The target is phosphoserine phosphatase from Paenibacillus.

Target sequence: MKPFAFLSDFDGTLSQRDFYHLMIDRFFPEWGNQFYQDWKKTKKINVEFLNIIFGKLNLTEEQLLDEIRKIPLTPGAIEFVNEVQARGGDFYIVSAGTSWYIERLLQVLEIPNVTVISMPAVHENGALRIAPDTANPFFSEVFGLDKRKVLEDIRGRYRTVLFAGDSEPDLEAAKAADIAFARGELRELLKRDGVSHVPVDDYHAISGYLNNNGWPE

Starting nanobody, numbered sequentially along the chain: DVQLVESGGGLVQPGGSLRLSCAASGRITRFNPFGWFRQAPGKAREFVVAISGDGLKYDAVSLEGRFTISRDNAKNTVYLQINSLRPEDTAVYYCASTRAGYRISLQPEDSYDYWGQGTLVTVSS

A model of the two together, with the target as the first chain:
């Protein structure tokens, strides 16, 4: 049995901003922001929403890679990934977006040995289309990916499972983790539900907490 | 089940180039990842290159970019282009794949469920 796993959401947790928000601000600032606001009135951010935004892109793979290079990482993110691995832990990215931009970012940053669990996508005709698989055991009708099922699937291999997230798709995984670190909206959702968690602003704060309270062994 | 058949091996001279093919059949989609591995005589099988379900390519740093993977989804065929061949590239080359899924981990050979029979590449000394 391995000592621990650290599971992190990507958009808004490891990165400062959701990739779709970066694409909206860059390429569709008027239409995209209005569409986002209208969508959120009655619907959750899900695969259908993402495919509408990403489906409007008209970018080559190289142009998309240029935008991926601009993704702003949360302070301390790279250092923390390295620290987890140096302490014998495994680092997982668990994302309801797509692995398409995440795995490319990891290559650009030369960050090895991170497991990505997310939905694949296809780049065709300048657009990006996420391809969910409803037969996949981690499929979620609501968010595309059920992060709690991912956590429970890997838990048996580790003595301790940690989780970091920022928003509603992270809630059930955060409830199931041995320690949950919460940014943004997730803080309020966990507080609302009476769930123990560590509120943090960045990965320096997560590292600081573990240094002060002990890293899992 | 997925079946994989490699072809294109043979005898080549140092500095030459060779293109291997891997024909895939069975339950295959554009999202199945593929890897190439090789095994030199008396050595462990080692990772060469892979392509993810998202089309991102991975290569072994020790091979200095001389090996390139590509795929033709219409033909369900994956290729390995080997350039600047050296005698130490003499090996049996294997194509590997696994079911399409959400998890990406492509360098370990235990990530792959399906393997071809291999094709021999001999680089003359």

All structures and binding changes described here are computed predictions, not measurements.

## Variant 1: positions 56, 58 and 102

The binder changes L to I at position 56, Y to N at 58 and Y to W at 102. In CDR2, L56 lies against target E103, R104 and Q107, and Y58 hydrogen-bonds to target E103. In CDR3, Y102 nestles among target S118, M119, P120, N136, F138 and L145, hydrogen-bonding to the backbone of S118 and D133.

Predicted binding is greatly reduced, and no reliable complex emerges. Tryptophan may fit the tyrosine's site poorly, or asparagine may fall short of target E103.

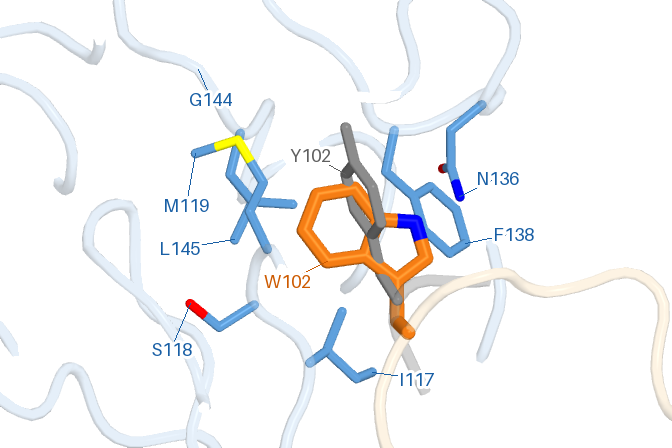
Y to W at binder position 102 near target S118, M119 and F138, with the old side chain gray, the new one orange and target residues blue. In every panel, a dashed line is a polar contact in that particular model; the text follows the consensus of the predictions, so the two can differ.

## Variant 2: positions 30, 54 and 56

Here R becomes H at position 30, D becomes L at 54 and L becomes Q at 56. Binder R30, in CDR1, touches target V122 and forms a salt bridge with E124. Binder D54 sits among target S99, W100, E103 and P120, hydrogen-bonding to S99 and the A121 backbone, while L56 rests on the target's helix.

The variant badly underperforms in silico. Its placement is uncertain, but leucine cannot make the side-chain hydrogen bonds of D54, a plausible cost.

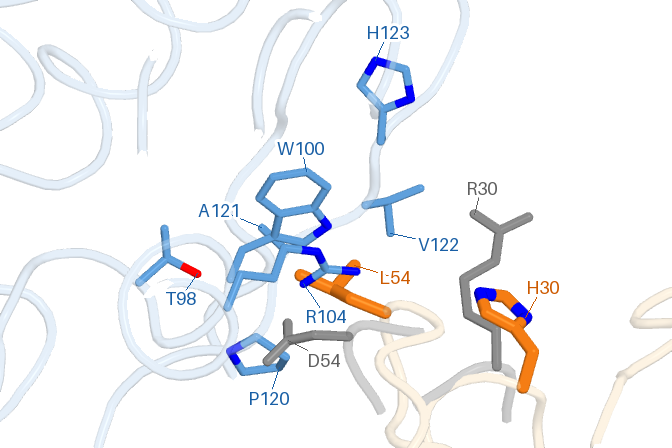
D to L at 54 and R to H at 30, overlaid on the earlier pose near target W100, P120 and V122.

## Variant 3: positions 30, 54 and 103

The substitutions are R to E at position 30, D to S at 54 and R to S at 103. Binder R30 pairs with target E124. The other two face like charges: binder D54 near target E103, and binder R103, which touches target T115, near R157.

Together they are predicted to be neutral, so none is kept. Binder S54 preserves the bonds to target S99 and A121, and binder S103 bonds to target E103. However, the salt bridge goes, as do binder Y58's contacts and Y102's bond to target D133. These losses may cancel the relief from repulsion.

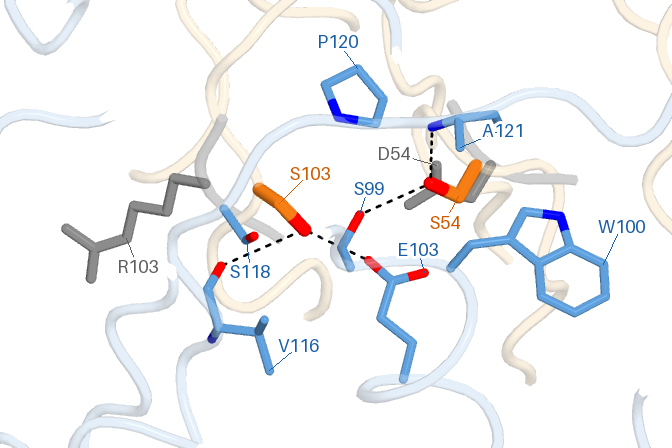
D to S at 54 and R to S at 103, with target S99, E103 and V116.

## Variant 4: positions 30, 54 and 107

R to E at position 30 and D to S at 54 now accompany Q to R at 107. Binder R30 contacts target V122 and E124, D54 bonds to target S99, and the binder's own Q107 has no stable contact.

Predicted binding is improved, making this the running best. Neither binder E30 nor R107 holds a lasting contact, while binder I104 gains one with target E103. Serine at 54 probably helps by keeping the hydrogen bonds without a negative charge beside that glutamate, though no variant tests it alone.

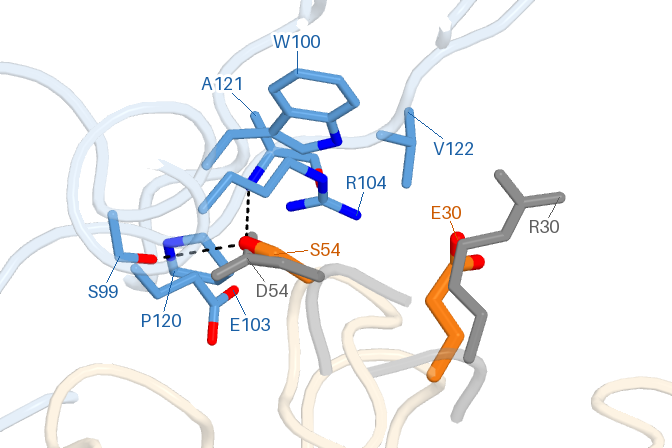
D to S at 54 and R to E at 30, with target S99, E103 and V122.

## Variant 5: positions 57 and 105

Next come K to I at position 57 and S to R at 105. Binder K57 bonds through its backbone to target Q107, and S105 only grazes target T115.

The modelled interaction gets stronger, and both substitutions join the running best. Binder I57 keeps the backbone bond, which needs no particular side chain. Binder R105 hydrogen-bonds to target N113 and lies along T115, and binder R103 now touches target I117. Arginine's longer reach may explain the gain.

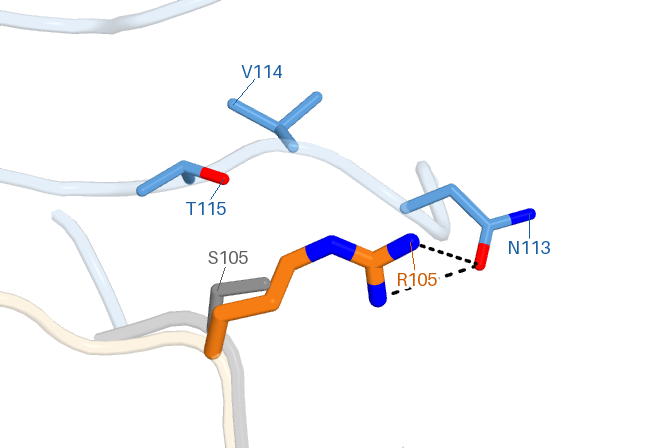
S to R at 105, with target N113, V114 and T115.

## Variant 6: positions 53 and 58

This variant changes G to I at position 53 and Y to E at 58. Binder G53 has no persistent contact, and Y58 bonds to target E103.

The pair is predicted to be strongly deleterious, with no dependable pose. Glutamate at 58 would face another acid, and isoleucine may crowd the loop or restrict a turn that glycine allows.

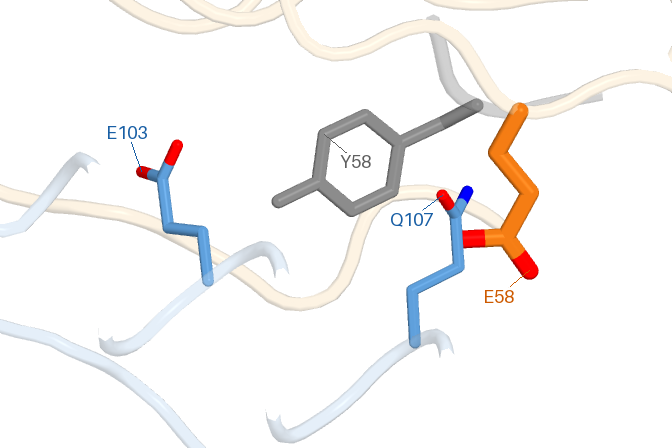
Y to E at 58, with target E103 and Q107.

## Variant 7: positions 54 and 103

S becomes A at position 54 and R becomes G at 103. In the running best, binder S54 touches target W100 and bonds through its backbone to R104. Binder R103 touches target I117 and forms a salt bridge with D153, though R157 is also near.

These changes are expected to reduce affinity sharply, and the binder finds no convincing position. Losing the serine hydroxyl or the arginine's contacts could be responsible, and glycine may also loosen CDR3.

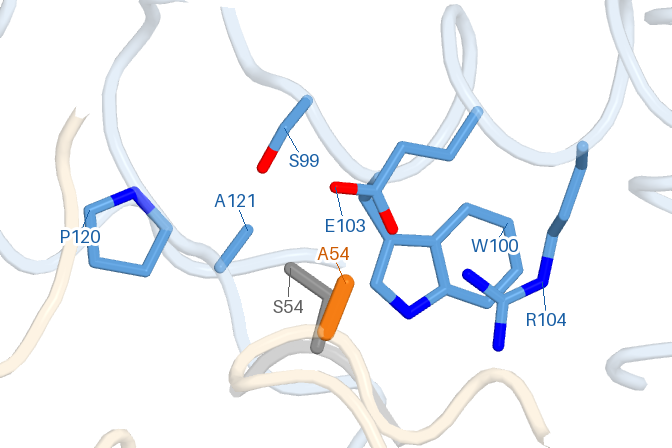
S to A at 54, with target S99, W100 and R104.

## Variant 8: positions 58 and 104

The binder takes Y to K at position 58 and I to L at 104. Both old residues contact target E103, and binder I104 also pairs backbone to backbone with target V116.

Predicted binding falls steeply. Binder L104 keeps the backbone pairing and touches target V116, but neither new residue holds on to E103. Opposite charge alone appears insufficient for lysine to replace the tyrosine.

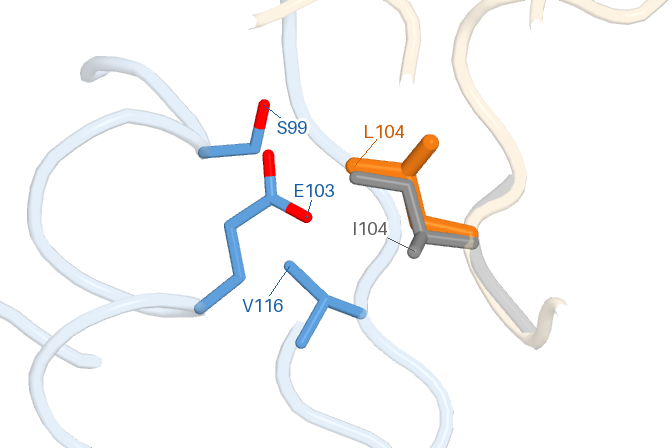
I to L at 104, with target S99, E103 and V116.

## Variant 9: positions 31, 52 and 57

The changes are F to S at position 31, S to F at 52 and I to F at 57. Binder F31 rests on target P120 and A131, S52 bonds to target E103, and I57's backbone bonds to target Q107.

The modelled interaction gets much weaker. The binder adopts a different pose, with S31's backbone bonding to target R157, F52 against target P137 and F138, and F57 free of lasting contact. Removing one ring and placing another in a small polar site probably undermines the original fit.

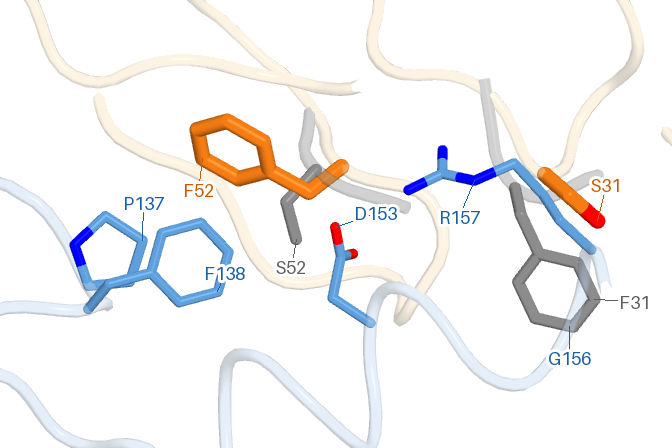
F to S at 31 and S to F at 52, with the old binder overlaid on the new pose near target P137, F138 and R157.

## Variant 10: positions 57, 103 and 105

I returns to K at position 57, alongside R to G at 103 and R to F at 105. Binder I57 bonds to target Q107, R103 contacts target I117 and D153, and R105 contacts target N113 and T115.

In silico, this falls far below the running best. Binder K57 keeps the backbone bond and F105 meets target V114 and T115, but G103 makes only glancing contact. Binder Y102 loses its backbone bond to target S118 and its packing on M119 and P120, suggesting that CDR3 has slipped.

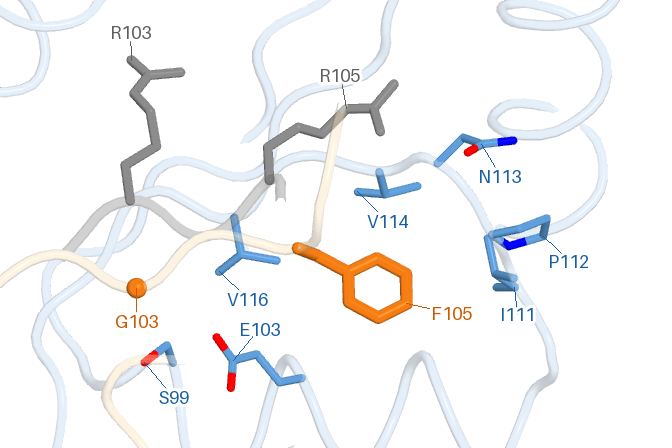
R to G at 103 and R to F at 105, with the old binder overlaid on the new pose near target N113, V114 and V116.

## Variant 11: positions 53 and 104

G changes to W at position 53 and I to E at 104. Binder G53 has no stable partner, while I104 contacts target E103 and V116.

A large loss of affinity is predicted, and the pose is unreliable. Tryptophan may be too bulky for the loop, and glutamate would put an acid beside target E103.

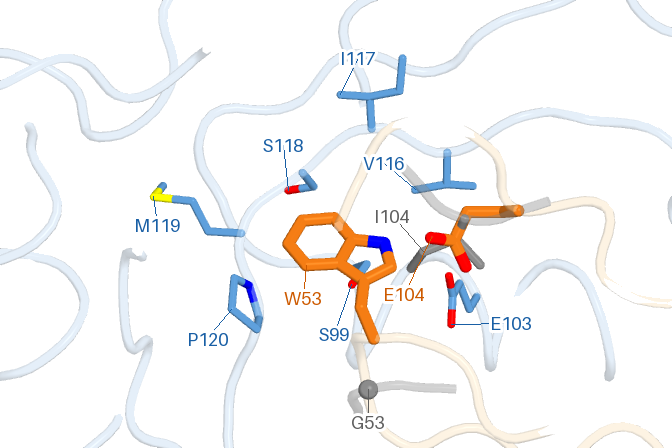
I to E at 104 and G to W at 53, with target E103, V116 and P120.

## Variant 12: positions 56, 57 and 104

This variant combines L to A at position 56, I to K at 57 and I to V at 104. Binder L56 spans target E103, R104 and Q107, I57 bonds to target Q107, and I104 contacts target E103 and V116.

It outperforms the running best in silico, and all three substitutions carry forward. Binder A56 touches only target E103, and K57 keeps the backbone bond. Binder V104 retains its backbone pairing and packs against both target E103 and V116. Elsewhere, binder E30 gains a salt bridge with target R129, while R105 loses some packing. Smaller side chains may let the loops settle better, though individual contributions are unresolved.

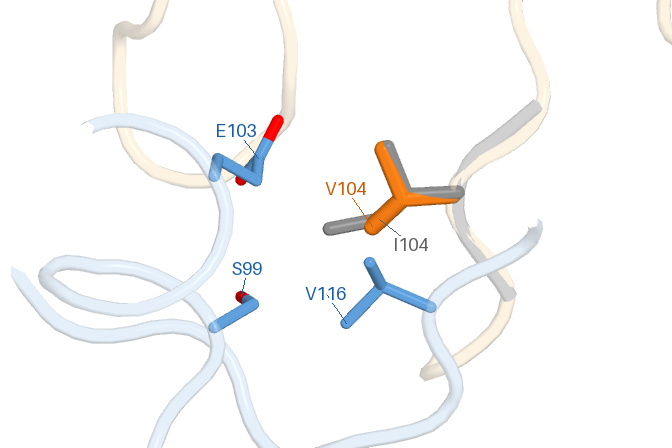
I to V at 104, with target S99, E103 and V116.

## Variant 13: positions 56, 58 and 103

A becomes F at position 56, Y becomes K at 58 and R becomes G at 103. Binder A56 and Y58 contact target E103, and binder R103 now rests on target T115.

Predicted binding is much reduced. Binder F56 covers more of the target's helix, but K58 and G103 scarcely reach the target. The backbone bonds from binder K57 to target Q107 and binder Y102 to target S118 disappear. Extra packing apparently cannot offset these losses.

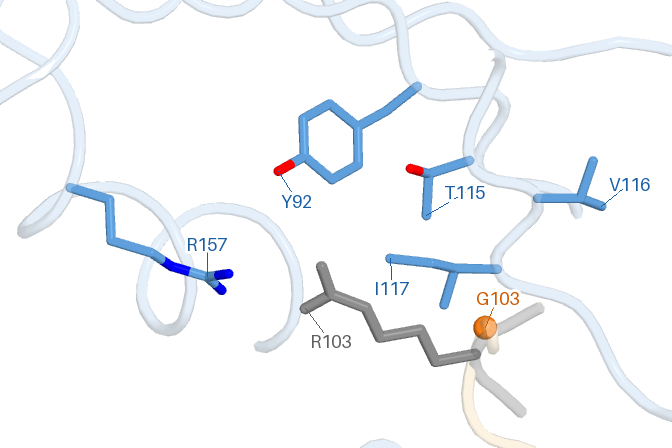
R to G at 103, with target T115, I117 and R157.

## Variant 14: positions 30, 54 and 101

The substitutions are E to I at position 30, S to R at 54 and G to S at 101. Binder E30 pairs with target R129, S54 bonds to target S99, W100, R104 and A121, and G101 brushes target P120 and N136.

The set is predicted to be highly deleterious, leaving no trustworthy pose. Arginine probably overfills the serine's site, and isoleucine cannot form the salt bridge.

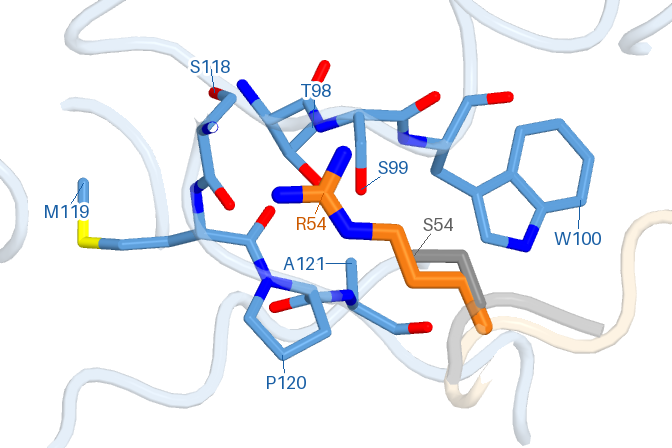
S to R at 54, overlaid on the earlier pose near target S99, W100 and A121.

## Variant 15: positions 52, 101 and 102

Here S changes to G at position 52, G to M at 101 and Y to F at 102. Binder S52 bonds to target E103, G101 skims target P120 and N136, and Y102 bonds to target S118 and D133.

The modelled interaction weakens greatly, without a well-defined complex. Two hydroxyls vanish and bulk is added beside the aromatic ring, and any of these changes could be responsible.

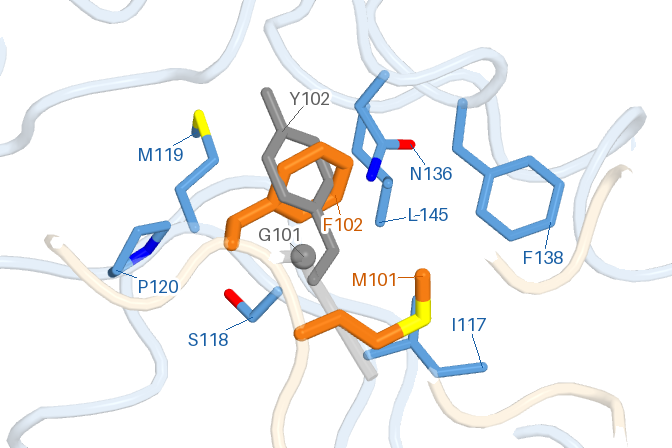
Y to F at 102 and G to M at 101, with target P120, N136 and F138.

## Variant 16: positions 52, 56 and 101

The binder receives S to I at position 52, A to D at 56 and G to Q at 101. Binder S52 and A56 both contact target E103, and G101 lies close to target P120.

Expected affinity drops markedly, and no pose is credible. Target E103 would lose a hydrogen-bond donor and gain an acidic neighbour, while glutamine may crowd CDR3.

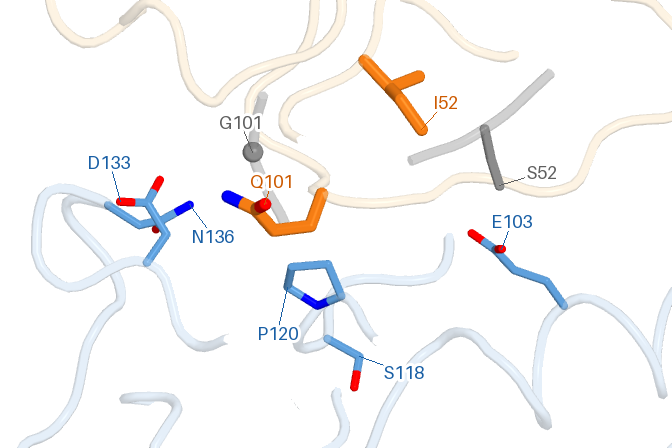
G to Q at 101 and S to I at 52, with target E103, P120 and N136.

## What the predictions favor

Variant 12 is the overall best, with a confidently modelled interface and far better predicted binding than the start. It carries E30, S54, A56, V104, R105 and R107, with the original K57 restored.

Final sequence: DVQLVESGGGLVQPGGSLRLSCAASGRITEFNPFGWFRQAPGKAREFVVAISGSGAKYDAVSLEGRFTISRDNAKNTVYLQINSLRPEDTAVYYCASTRAGYRVRLRPEDSYDYWGQGTLVTVSS

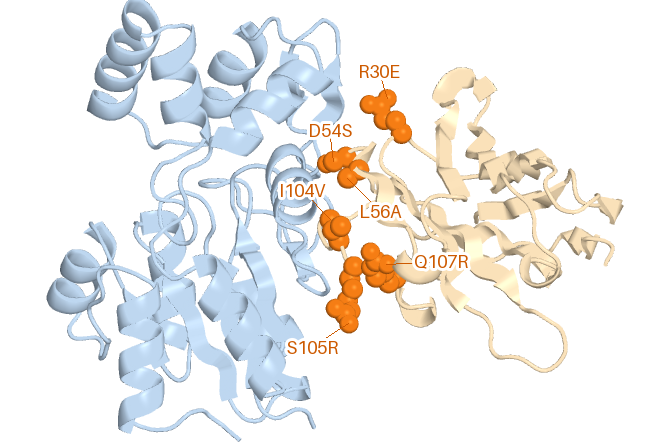
The final complex, with the target pale blue, the binder pale orange and side chains that differ from the start as orange spheres.

Because substitutions always came in groups, the preferences at single positions are inferences. In CDR3, the predictions favor tyrosine at binder position 102 and a compact hydrophobic residue such as valine at 104, with backbone bonds to target S118 and V116. Arginine suits 103 despite nearby target R157, whereas every variant with glycine there fares poorly.

Around target E103, the predictions favor uncharged hydroxyls at binder S52 and Y58, a small polar serine at 54 and alanine at 56. Position 57 bonds through its backbone and accepts lysine or isoleucine. At the edges, binder F31 covers target P120, V122 and A131, and binder E30 can pair with target R129.

The models argue against placing acids near target E103, adding bulk at binder positions 52 and 54, and replacing the binder's glycines at 53 and 101, which may matter for loop shape despite making little contact.